# Mutating a nanobody against anti-sigma F factor

The nanobody covers a patch of anti-sigma F factor where helices lie beside a β-strand. The surface is rich in acidic side chains, mixed with hydrophobic ones and an arginine.

Target sequence: MKNELTLSFLAIEENEALARMAMTCFITPLDPTLEEISEFKTIVSEAVTNAIIHGYECDGKSLVTIHATIEDRLIKMTVKDEGMGIFDVEQAMEPMFTTKPQMERSGMGFTIMESFADCIRVDSTLGAGTIVTFEKNFSPVTEVSRMR

Starting nanobody: QVQLQESGGGLVQPGGSLRLSCAASGFTFGDYAMSWVRQAPGEGREWVSYISGGGRRTYYADSVKGRFTIARDNVKNTLYLLMDSLKSDDTAVYYCARDKIYVIGRPDLDGIDVWGQGTQVTVSS

A model of the two together, with the target as the first chain:
Amino acid sequence: MKNELTLSFLAIEENEALARMAMTCFITPLDPTLEEISEFKTIVSEAVTNAIIHGYECDGKSLVTIHATIEDRLIKMTVKDEGMGIFDVEQAMEPMFTTKPQMERSGMGFTIMESFADCIRVDSTLGAGTIVTFEKNFSPVTEVSRMR
Amino acid sequence: QVQLQESGGGLVQPGGSLRLSCAASGFTFGDYAMSWVRQAPGEGREWVSYISGGGRRTYYADSVKGRFTIARDNVKNTLYLLMDSLKSDDTAVYYCARDKIYVIGRPDLDGIDVWGQGTQVTVSS
Repeated sequence: MKNELTLSFLAIEENEALARMAMTCFITPLDPTLEEISEFKTIVSEAVTNAIIHGYECDGKSLVTIHATIEDRLIKMTVKDEGMGIFDVEQAMEPMFTTKPQMERSGMGFTIMESFADCIRVDSTLGAGTIVTFEKNFSPVTEVSRMR
Repeated sequence: QVQLQESGGGLVQPGGSLRLSCAASGFTFGDYAMSWVRQAPGEGREWVSYISGGGRRTYYADSVKGRFTIARDNVKNTLYLLMDSLKSDDTAVYYCARDKIYVIGRPDLDGIDVWGQGTQVTVSS
């Protein structure tokens, strides 16, 4: 299977749900398990929320862009912002780290995303924005049926 | 001016050891991941090892895992590759490389934005 999608939307909190729903639809032809759907939704939610809140501070003007490809059962998904960037990416991977403590968000969600993605690549430059790339392999449908 | 200068290459017999060093200057060394990449004669460049800026994450190509150790000293701005149990297949030019990408999982060459000059490692009897 081979497919490709590009999606752009304004940095408003409501668009996290739009992105999550659109990307869930994008993976539907892979016939993912309920667990795989839940994991993928979490990745999308956290990555897009980071771009909206930590990248752009919900400015309602700037664009978040998702680019995704499917090759066989591998999705590669890139979430891009041109916002503030991350000063210390390795520190941002710590649980509970946030650039916005007043928003009561417990972290940037990288720990959760790491649990569910096979590979994460973070390209960030302070003042120039962030590109986060995720890879996730979906299990063969026949193999999942046998594991019941 | 951003510079990476490798040293420590040379001729070694199979089963021997070498330590490569890379002196970094012109940038904040601890802010960047670093990689070792090698190129055998007539071959493309092969990623060898990766270390994150703070050193928390290290990765190795399957061909060198268990034999090579990557390390960094962020006080001395120096990257190291400790190579043990060397084989003839390890013969290559070894490059120190700065990587702008923080990786969880599988590093590649796409994030490399600065290359060193390379140091020759030759493993022969």

All structures and outcomes here are computational predictions of the interface, not measurements. Numbering runs sequentially along each chain rather than by an antibody scheme. Each mutation is made in the working design, the best nanobody so far.

## 1. V103I

Binder V103, in CDR3, only grazes target C119, I120 and R121. Following V103I, predicted binding is greatly reduced, and the starting nanobody remains the working design.

Isoleucine grazes the same residues, while binder R56 stops resting against target E94 and binder R106 moves away from the like charge of target R121. The extra bulk may shift the loops.

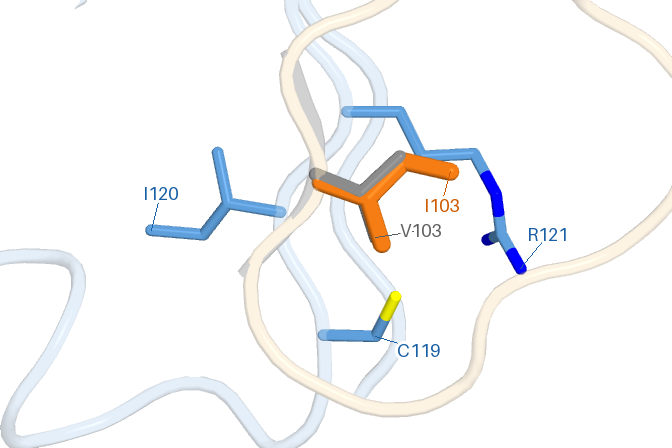
V103I beside target C119, I120 and R121, with the old side chain gray, the new one orange and target residues blue. Each close-up shows one of several predicted models, with close polar atoms joined by dashes; the description keeps to bonds found in a majority of the models.

## 2. Y102V

Binder Y102, in CDR3, lies against target V89, E90 and M93, and its backbone hydrogen-bonds to that of target V122. The binder with Y102V is a far weaker predicted hit than the working design.

The mutant cannot be placed reliably on the target. Valine is probably too short to replace tyrosine against the helix.

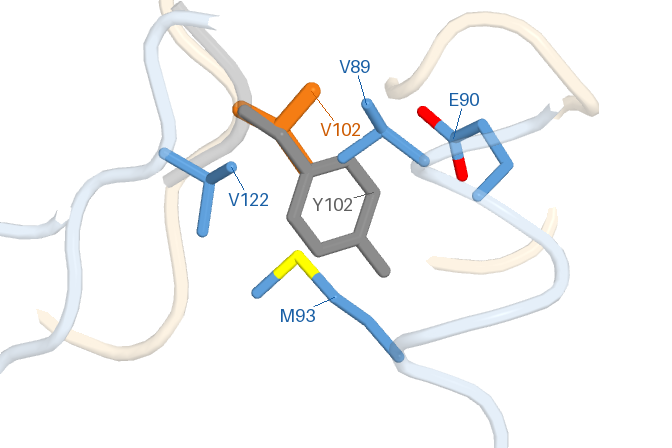
Y102V with target V89, E90, M93 and V122.

## 3. G54H

Binder G54, in CDR2, hydrogen-bonds to target E90 through its backbone. Today's predicted call on G54H: it enhances binding. This mutant becomes the working design.

Histidine keeps the backbone bond, rests against target E90 and adds a hydrogen bond to target D88. The gain likely comes from a polar ring reaching acidic surface that glycine leaves unused.

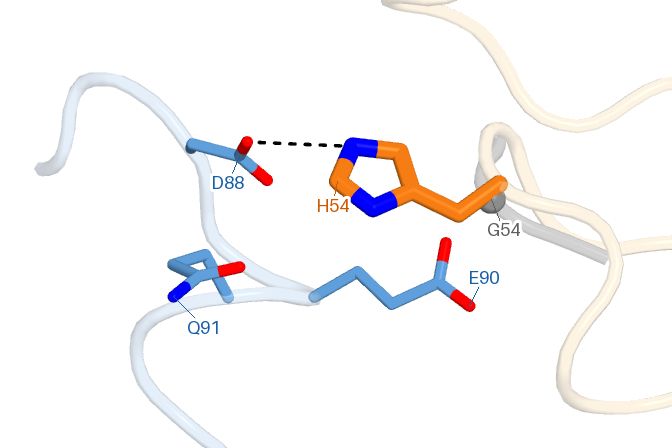
G54H with target D88, E90 and Q91.

## 4. I101R

Binder I101, in CDR3, sits against R121 and D123 of the target strand. From the prediction, I'd call I101R a heavy loser for binding, so isoleucine stays.

Arginine contacts target R121, V122 and D123, and binder K100 and V103 gain packing too. However, it brings a positive charge close to target R121, and repulsion probably outweighs the added contact.

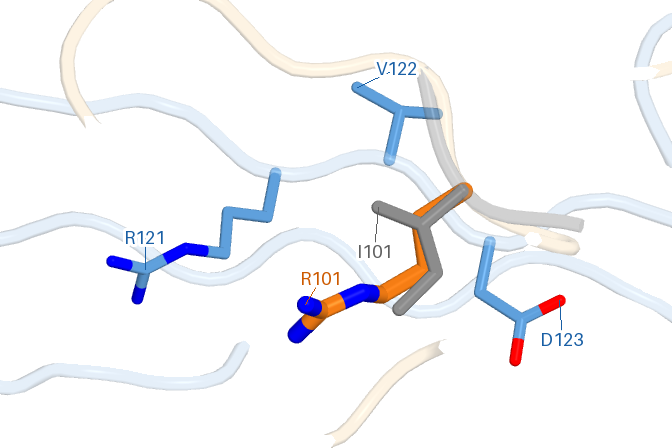
I101R with target R121, V122 and D123.

## 5. I104N

Binder I104, in CDR3, nestles among target M93, E114 and I120, pairing backbones with the last. Following I104N, modelled binding drops sharply, and the mutation is discarded.

No dependable bound arrangement emerges. A polar amide presumably suits this largely greasy spot poorly.

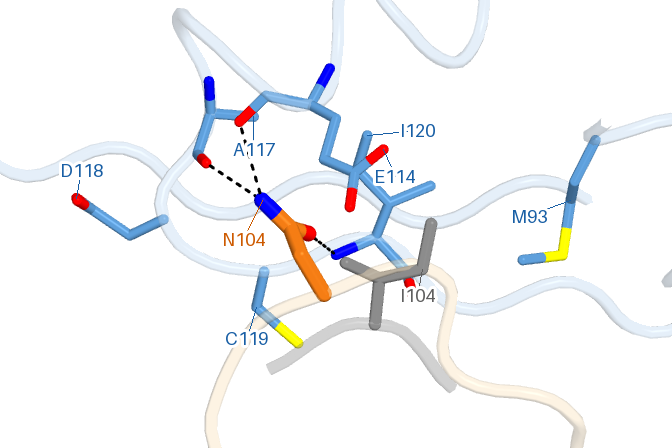
I104N with target residues including M93, E114 and I120.

## 6. Y102F

Y102F removes only the hydroxyl from the binder ring lying on target V89, E90 and M93. This mutant is computed to be a much weaker hit than the working design, which keeps tyrosine.

Phenylalanine preserves that packing and the backbone bond to target V122, so the contacts do not explain the loss. The hydroxyl appears to matter even without an evident partner.

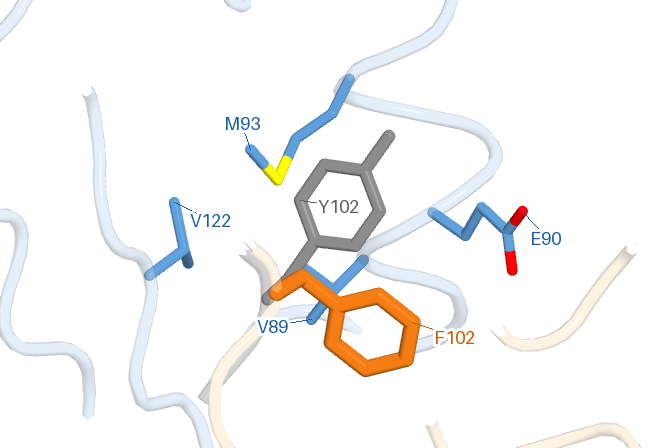
Y102F with target V89, E90, M93 and V122.

## 7. S52Y

Binder S52, in CDR2, hydrogen-bonds to target E90. I look at S52Y today, and the predicted call is reduced binding. Serine stays.

Tyrosine leans on target E90 without that bond. Binder H54 trades its bond to target D88 for one to E94, and binder R57 gains one to the backbone of target M93. Binder R56 loses its backbone bond to target E90 and its packing against E94. The large ring seems to disturb the loop's polar network.

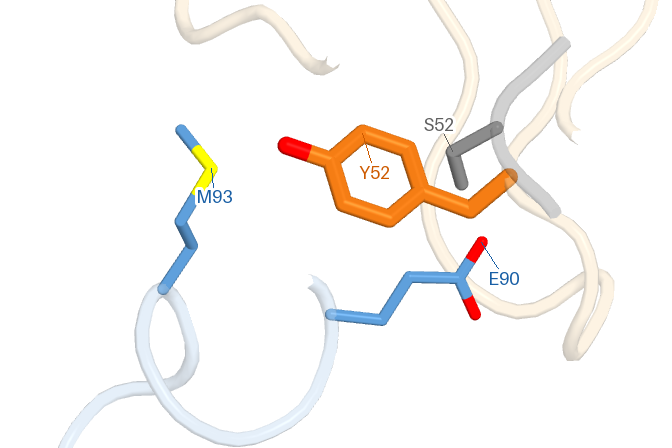
S52Y with target E90 and M93.

## 8. G55R

Binder G55, in CDR2, has only glancing contact with target E90. I'd call G55R a loser for predicted binding, by a wide margin, and it is dropped.

Arginine gains no real contact, while the hydrogen bonds from binder H54 to target D88 and from binder R56 to target E90 disappear. Glycine may permit a turn that positions both neighbours.

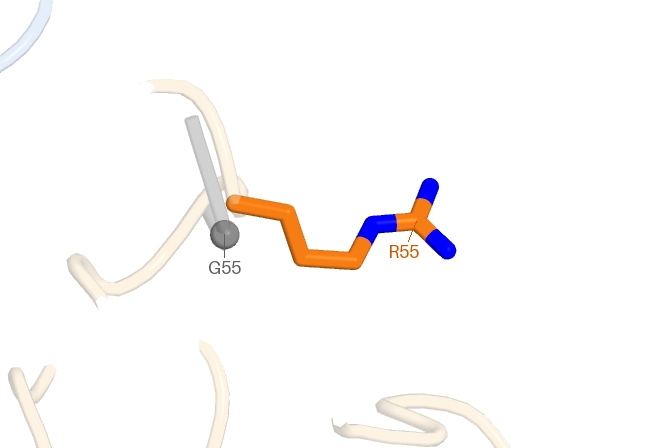
G55R, with no target residue near enough to be drawn.

## 9. Y102L

Y102L replaces the binder ring covering target V89, E90 and M93 with a branched aliphatic side chain. The resulting binder is predicted to be a far weaker hit than the working design.

As with valine, its placement is too uncertain to read contacts from. Hydrophobicity alone seems insufficient, and tyrosine stays.

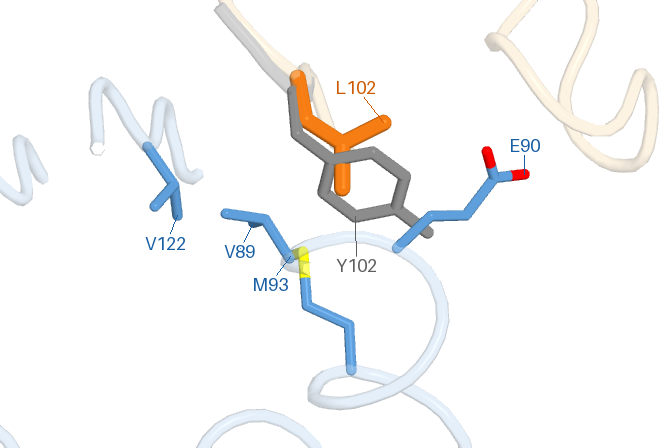
Y102L with target V89, E90, M93 and V122.

## 10. G53N

Binder G53, in CDR2, offers a backbone hydrogen bond to target E90. Today's prediction for G53N: essentially no effect on binding. The working design is unchanged.

Asparagine keeps that bond and adds no other, suggesting there is room for a side chain here.

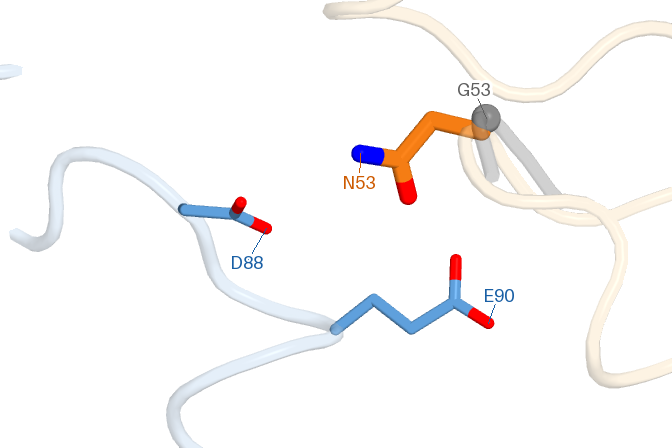
G53N with target D88 and E90.

## 11. K100N

Binder K100, in CDR3, forms a salt bridge with target D123. I'd call K100N a major loser for modelled binding, so lysine remains.

Asparagine merely brushes target V122 and D123, and binder I101 loses its packing against that aspartate. The short, neutral side chain probably cannot replace the charge pair.

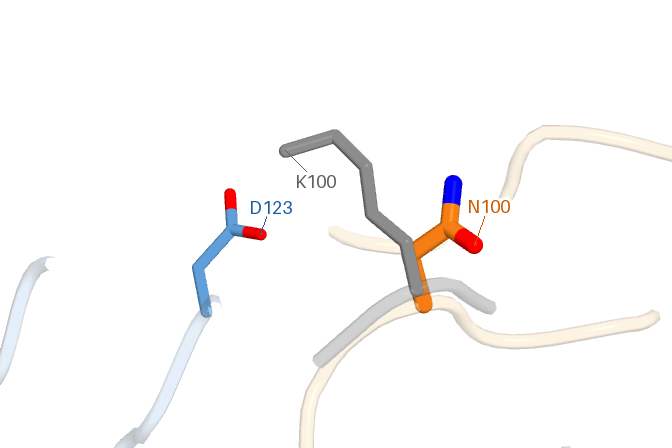
K100N with target D123.

## 12. R106H

Binder R106, in CDR3, forms a salt bridge with target E135 and a backbone hydrogen bond with target R121, whose positive charge lies near its own. Following R106H, predicted binding is about the same, and the mutation is not carried forward.

Histidine keeps the backbone bond, touches target C119 and hydrogen-bonds to target R121 and E135. These gains and reduced repulsion may offset the lost salt bridge.

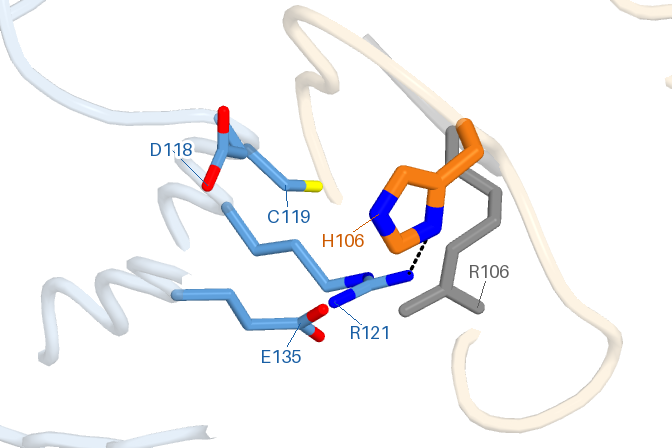
R106H with target D118, C119, R121 and E135.

## 13. V103I

V103I returns, now alongside G54H, with binder V103 still skimming target C119, I120 and R121. This mutant is a weaker predicted hit than the working design and is set aside.

Isoleucine skims only target I120 and R121. Such faint contacts explain little, though added bulk may again unsettle the loop.

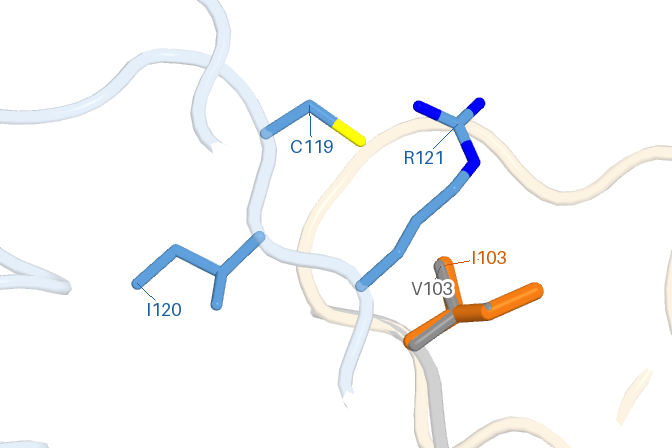
V103I with target C119, I120 and R121.

## 14. V103M

V103M puts a longer, flexible side chain where binder V103 lightly meets target C119, I120 and R121. The predicted call today: it strongly reduces binding. Valine stays.

Methionine settles against target R121, so more contact is not necessarily better. Valine may best support its binder neighbours Y102 and I104 as they pair with the target strand.

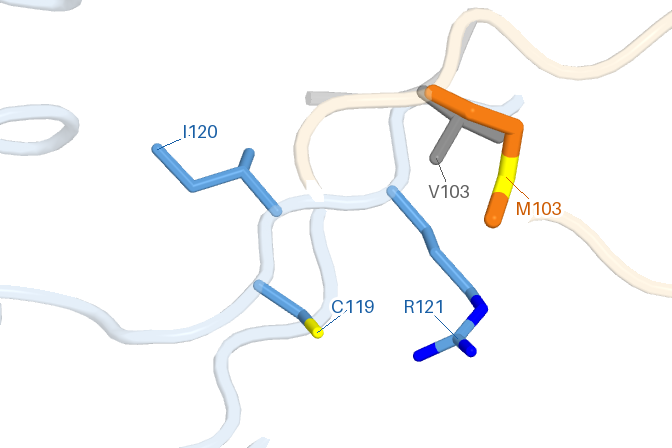
V103M with target C119, I120 and R121.

## 15. G53H

G53H adds a ring at binder G53, whose backbone bonds to target E90. I'd call it a winner for predicted binding, and it joins G54H in the working design.

Histidine shows only the same backbone bond, as asparagine does, so its own contacts do not explain the gain. Its ring might help seat the neighbouring binder H54.

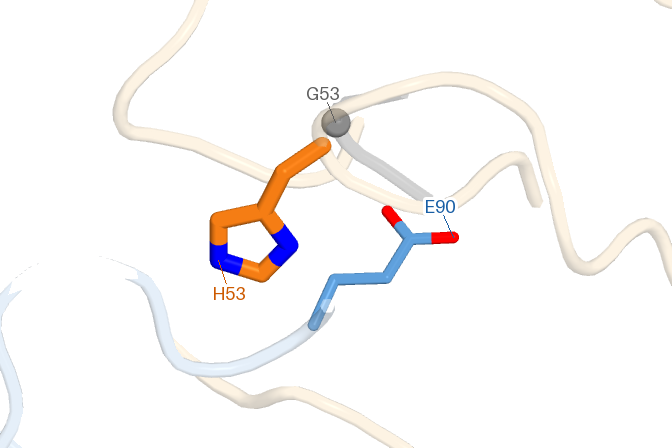
G53H with target E90.

## 16. R57T

Binder R57, in CDR2, makes a salt bridge with target E114. Following R57T, computed binding falls steeply, and arginine is retained.

Threonine loses the bridge and scarcely reaches target E90. Both length and positive charge are probably needed here.

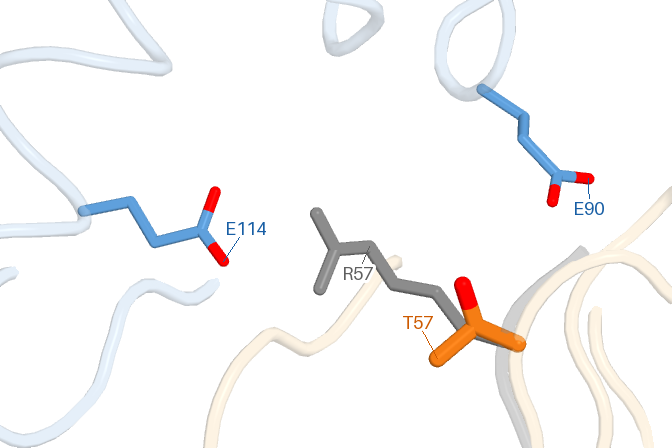
R57T with target E90 and E114.

## What this target wants from a binder

The best design carries G53H and G54H. It has a confidently modelled interface and is predicted to bind far better than the start.

Final nanobody: QVQLQESGGGLVQPGGSLRLSCAASGFTFGDYAMSWVRQAPGEGREWVSYISHHGRRTYYADSVKGRFTIARDNVKNTLYLLMDSLKSDDTAVYYCARDKIYVIGRPDLDGIDVWGQGTQVTVSS

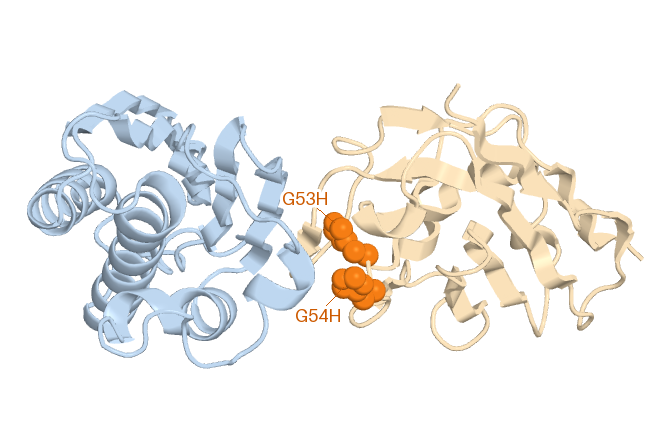
The whole final complex, with the target pale blue, the binder pale orange and the G53H and G54H side chains as orange spheres.

In CDR3, the predictions favor backbone pairing of binder Y102 and I104 with target V122 and I120. Binder position 102 does best as tyrosine, with even phenylalanine falling far short, and 104 prefers hydrophobic isoleucine to a polar amide. Between them, valine beats larger side chains.

Around this core, the predictions favor complementary charges: binder K100 with target D123, and binder R57 with target E114. Target R121 pairs with binder D108, which is untested, and an arginine close by at binder position 101 is best avoided. Binder position 106 accepts arginine or histidine.

In CDR2, the predictions favor a loop that surrounds target E90 with hydrogen bonds, with histidines at binder positions 53 and 54, the latter reaching target D88. Binder S52 and G55 are best left small, since the bulky replacements tried disrupt that network and weaken predicted binding.